The starting design is a 90-residue minibinder that lays two helices against its target, the iron-storage protein bacterioferritin. All structures and binding effects described here are computed, not measured.

Target sequence: MKGNREVINQLNQVLYHHLTAINQYFLHSRMFNDWGIEQLGSAEYKESIRQMKHADKVIERILFLEGLPNLQHLGKLYIGQHTEEVLNCDIRKVKENIEAIKQAVELAEAQQDYVTRDLVQEILEKEEEYWDWLDTQLDLVENVGIENYIQSQI

Starting design: DDDDDDDDEDEEEEDEEEEDAHSSGNSEFIYYILKEQADFLLSMIEELEESDDDDDDDDDDEDRRILKIFYVINKQLLENYEEKMEEEEQ

Computed backbone of the complex, before any changes:
Amino acid sequence: MKGNREVINQLNQVLYHHLTAINQYFLHSRMFNDWGIEQLGSAEYKESIRQMKHADKVIERILFLEGLPNLQHLGKLYIGQHTEEVLNCDIRKVKENIEAIKQAVELAEAQQDYVTRDLVQEILEKEEEYWDWLDTQLDLVENVGIENYIQSQI
Amino acid sequence: DDDDDDDDEDEEEEDEEEEDAHSSGNSEFIYYILKEQADFLLSMIEELEESDDDDDDDDDDEDRRILKIFYVINKQLLENYEEKMEEEEQ
């Protein structure tokens, strides 16, 4: 089915941000595990997998619309050197993802592409859940201190 | 009170100098990460395929499929960055 060109282009922006986030969260998972902070390692891994599943759905949609998935490059990776910096780096990334997804929702709805709109809306909900979770972690760090927070995540 | 005893001077100065030394450093950094991640993904996929745990775990099958897709995508990205870096070295 021939899709709207602007919708396909924005889906490729969503894909670009997801591919970047997948690699960032996957690396952060491995770093937390190496540091012995296994609960955060598991959380990063699970989010990287969720991003992979969403990217796969976006690729499928682009192909269905007779577009070409853009797999040429990644964006900037925000890699933290310690626990609090990692959480802040991930917030920065999830905010970028959300902005691209919101544009996809708006464009898909304006073009009456309701299947694309429903897909990217579901992804948006999961990104907002992750952002809220990250905010909660940073609030915990502030409330109990970084050493106590890390101990709770071993 | 945090003027001198915080170990920041040993590490933070090196970070800025490294960034300047890599004028195309974003491409080289991403290449290095993609290469390391591809190797790690492959080992994870092999571990899931060699698992002798119960076959009733559908989550392992889905994770294996998703990891394989991402491994293929990362390999394509890695090839593109290899070409980019070879052109920059000429």

On the binder's first helix, F29, I30, I33 and L34 cover target leucines L27, L74 and L77, while F40, L41 and M44 gather around target F26. Binder E36 forms a salt bridge with target R30, and binder Q37 hydrogen-bonds to target R30 and the backbone of N23. On the second helix, I66, L67 and F70 meet the target surface around I49 and M52, while binder L77, N80 and Y81 follow the target loop from L71 to L74.

## Trial 1: L34V+L67F

With L34V+L67F in place, predicted binding is stronger than for the starting design. On the first helix, L34 rested on target L74, whereas the shorter valine only grazes L74 and N23. On the second, phenylalanine keeps the leucine's contact with target I49 and also reaches M52.

The pose shifts: binder F40 gains target Y45 and binder L41 gains target M52, while binder Q37 loses its original contacts and binder E62 approaches the like-charged target D56. Broader nonpolar packing may outweigh these costs, but neither substitution can be credited alone. Both carry forward in the running best.

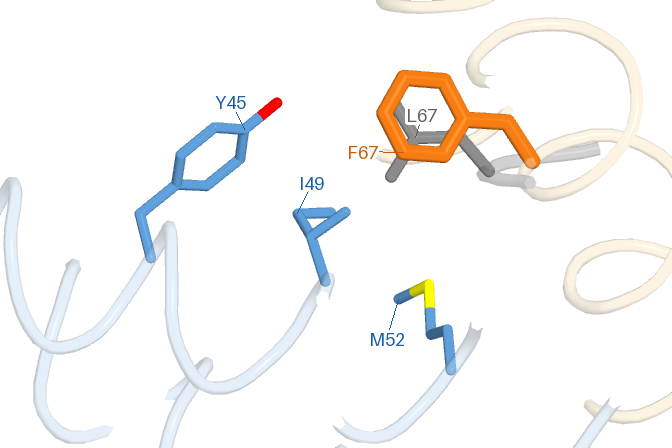
L67F beside target Y45, I49 and M52, with the old side chain in gray, the new one in orange and target residues in blue. Here and below, any dashes link polar atoms that lie close in one sampled model; the text goes by what most predictions agree on, which may be fewer bonds.

## Trial 2: D7K

With D7K installed, the design is predicted to be an equivalent binder. Position 7 lies in the binder's acidic opening loop, where neither side chain holds a lasting contact, so the reversed charge probably has little to act on. Binder F67 slips off target M52 without evident cost. The running best is unchanged.

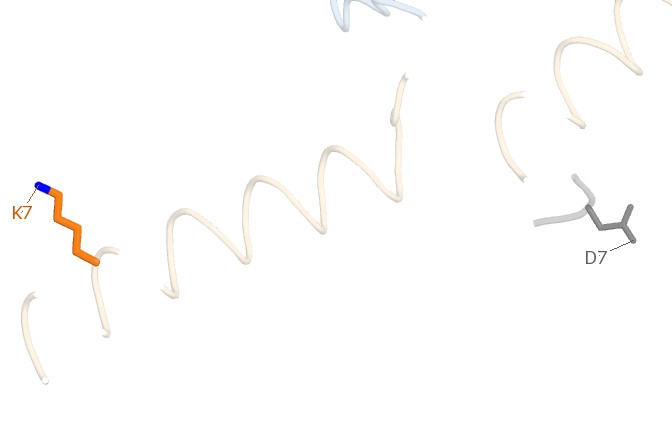
D7K, with the old binder laid onto the new pose and no target residue near enough to draw.

## Trial 3: I69K

In a word, the prediction for I69K is neutral. The second-helix isoleucine only brushed target D56; lysine lies against D56 and I59 and forms a salt bridge with D56. Elsewhere, binder H22 meets target I79 and binder R65 pairs with target E60, while binder Q37 loses a hydrogen bond to target N23. Surface salt bridges often barely repay the cost of shedding water, which may apply here. I69K is not kept.

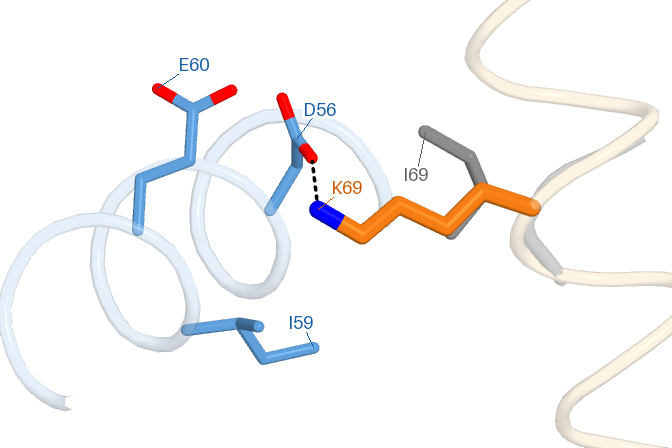
I69K with target D56, I59 and E60.

## Trial 4: E17L

The E17L substitution seems to do nothing for predicted binding. This loop glutamate had no stable partner, and leucine merely skims target E85, an acidic residue offering little nonpolar surface. Binder F67 loses target M52, and the substitution is set aside.

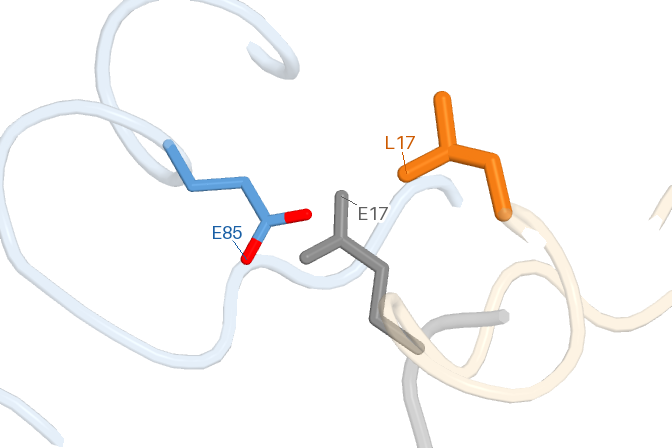
E17L near target E85, with the old binder superposed on the new pose.

## Trial 5: D6E

With D6E in place, computed binding is about the same as for the running best. The loop side chain grows by one methylene and keeps its charge, and neither version settles against the target. D6 stays.

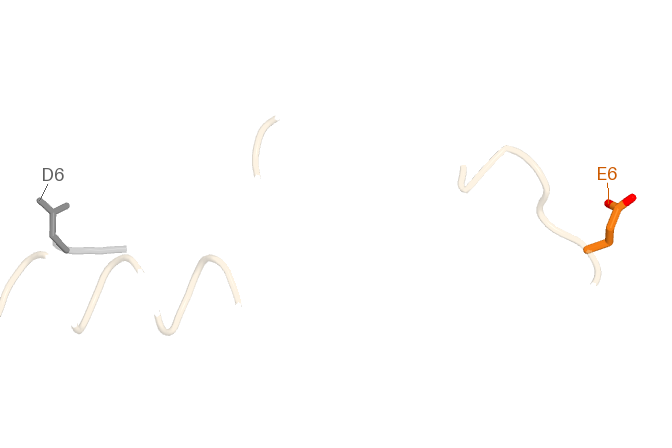
D6E, with the old binder overlaid on the new pose and no target residue within drawing range.

## Trial 6: E17K

A binder carrying E17K is expected to match the running best. Where the loop glutamate had no steady contact, lysine comes near target R92, another positive charge, and binder F67 again leaves target M52. A mobile loop can probably accommodate the repulsion. Acidic, nonpolar and basic residues fare alike here, and E17 is retained.

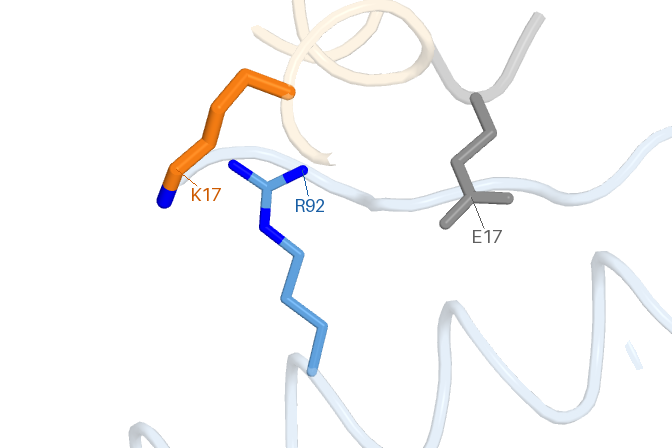
E17K near target R92, with the old binder laid onto the new pose.

## Trial 7: I66L

The computed verdict on I66L is neutral. Both isomers pack from the second helix against target M52, K53 and D56, suggesting that this patch is indifferent to where the side chain branches. The running best keeps I66.

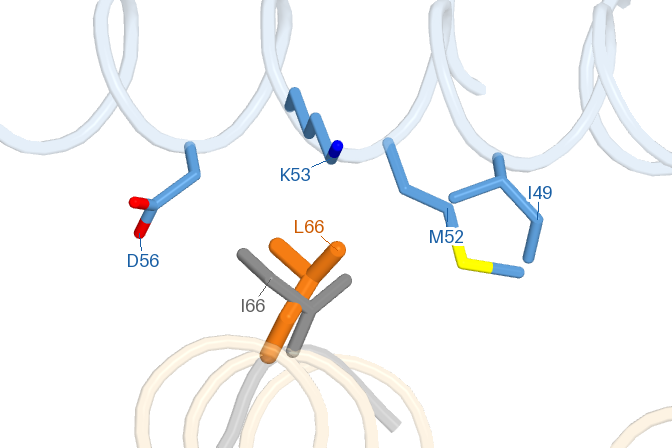
I66L among target I49, M52, K53 and D56.

## Trial 8: L77Y+N80M

The L77Y+N80M pair appears to hurt predicted binding severely. On the second helix, binder L77 sat against target H73 and L74; tyrosine keeps these, adds Q72 and hydrogen-bonds to the backbone of L71. Binder N80 hydrogen-bonded to the backbone of target L71 and Q72, but methionine lacks the amide and retains only the packing on Q72.

On the first helix, F29 and I30 both lose target L77, and I30 also loses target L74. The bulky tyrosine may disturb the fit, the lost amide may matter, or both; this trial cannot separate them. Neither is kept.

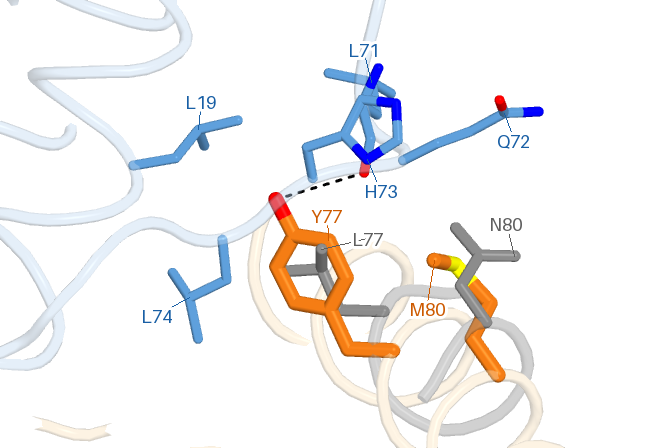
L77Y+N80M with target L19 and the loop from L71 to L74.

## Trial 9: I30M

With I30M in place, modelled binding is weaker than for the running best. This first-helix position still touches target L74 and L77, but neighboring binder F29 loses target L77. Binder E62 also moves away from the like-charged target D56, evidently without making up the loss. The stiffer, branched isoleucine may support the local packing better than flexible methionine, and it stays.

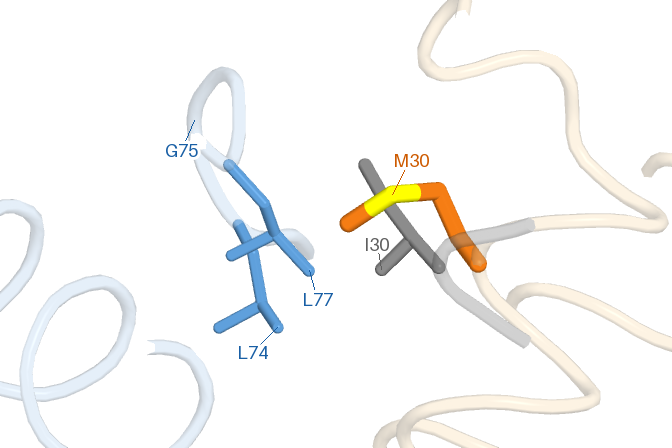
I30M beside target L74, G75 and L77.

## Trial 10: M44A

With M44A installed, the model predicts an equivalent binder. In the running best, this first-helix methionine has only a glancing contact with target Y45, and alanine has no lasting contact. There was probably little to lose. M44A is not adopted.

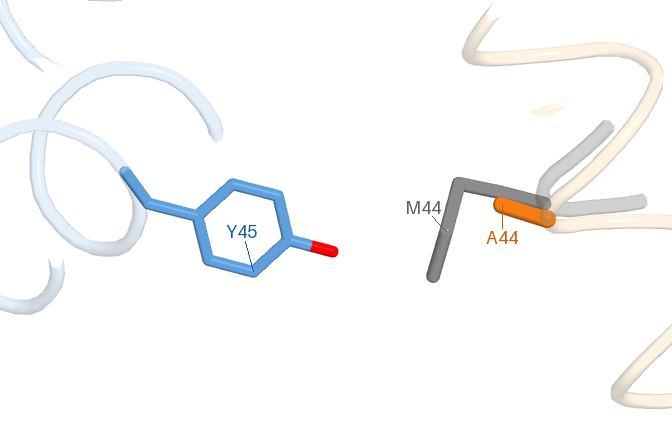
M44A opposite target Y45.

## Trial 11: Q37L

Summed up in a word, the prediction for Q37L is better. In the running best, this first-helix glutamine hydrogen-bonds to target N23 and rests on F26. Leucine gives up the hydrogen bond and spans target F26 and M52. Binder F70 also gains target D56, while binder F67 loses target M52.

An aromatic ring and a methionine make nonpolar surroundings, which plausibly suit leucine better than an amide that is costly to bury. Q37L joins L34V+L67F in the running best.

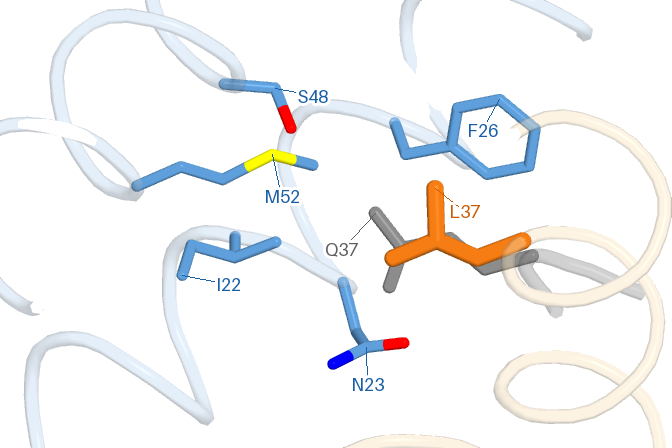
Q37L with target I22, N23, F26, S48 and M52.

## Trial 12: D7K

On the new running best, D7K seems to leave predicted binding where it was. Neither aspartate nor lysine engages the target steadily from this loop position, and D7 remains.

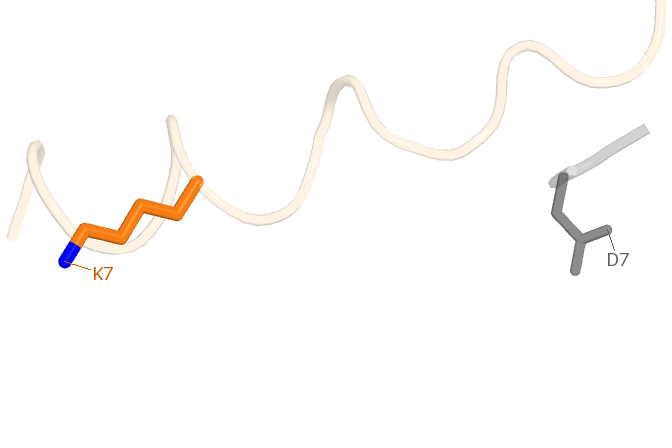
D7K, with the old binder superposed on the new pose and no target residue close enough to show.

## Trial 13: I66L+I69K

With I66L+I69K in place, predicted binding is about level with the running best. Binder L66 preserves the packing on target M52, K53 and D56. Binder K69 again replaces a light touch on target D56 with a salt bridge and packing on D56 and I59. However, binder D63 loses its salt bridge to target K53, possibly offsetting any gain. The pair is not carried forward.

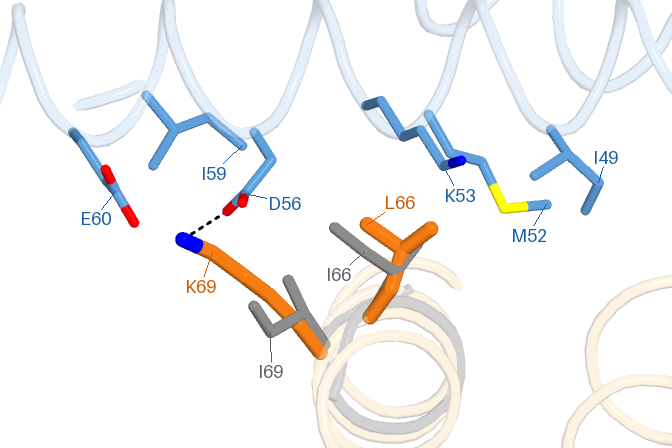
I66L+I69K with target I49, M52, K53, D56, I59 and E60.

## Trial 14: E18K+I66L

With E18K+I66L installed, the design is expected to bind about equally well. Binder E18, in the loop, had no steady partner; lysine touches target K76 but lies near the positive charges of K76 and R92, so packing and repulsion may cancel. Binder L66 keeps the isoleucine's contacts, and the bridge from binder D63 to target K53 is lost. The running best stands.

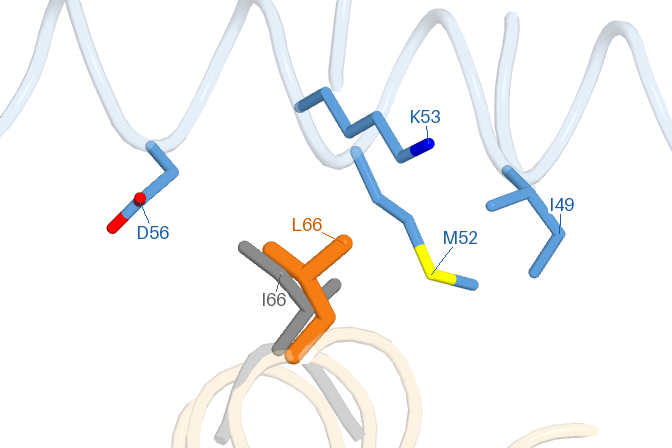
The I66L substitution of this pair, with target I49, M52, K53 and D56.

## Trial 15: I66L

For I66L alone, the prediction is again neutral. Packing on target M52, K53 and D56 persists, while binder D63 loses target K53. That loss thus accompanies I66L on this background even without either lysine, and the bridge appears dispensable. I66L is not kept.

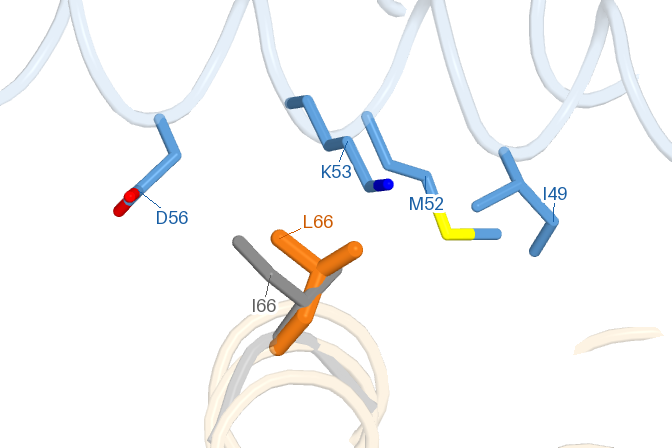
I66L against target I49, M52, K53 and D56.

## The final design

The best design overall is L34V+L67F+Q37L. It is predicted to bind more strongly than the start, and its interface is modelled with confidence.

Final sequence: DDDDDDDDEDEEEEDEEEEDAHSSGNSEFIYYIVKELADFLLSMIEELEESDDDDDDDDDDEDRRIFKIFYVINKQLLENYEEKMEEEEQ

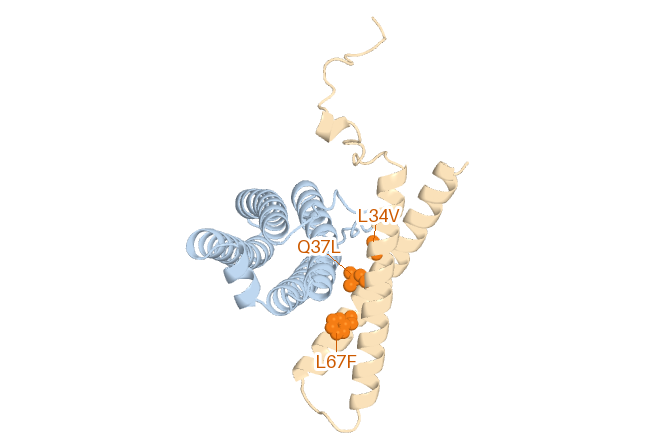
The final complex, with the target in pale blue, the binder in pale orange and the side chains changed by L34V+L67F+Q37L as orange spheres.

The predictions favor nonpolar coverage of the target's helical face around F26, I49 and M52, supplied by binder L37, F40, L41, I66, F67 and F70. Leucine over glutamine at position 37 is the one isolated gain; V34 and F67 are supported only as a pair, and position 66 accepts isoleucine or leucine. Binder E36, D63 and R65 pair with target R30, K53 and D56, respectively, though an added salt bridge from position 69 brings no predicted benefit.

Along the target loop from L71 to I79, the predictions favor keeping nonpolar binder F29, I30, I33, I73 and L77, with N80 and Y81 hydrogen-bonding to the target backbone. They are largely indifferent to shortening binder M44 or to the substitutions tried in the acidic loop. The changes to avoid are I30M and, above all, L77Y+N80M, both of which cost binder F29 its contact with target L77.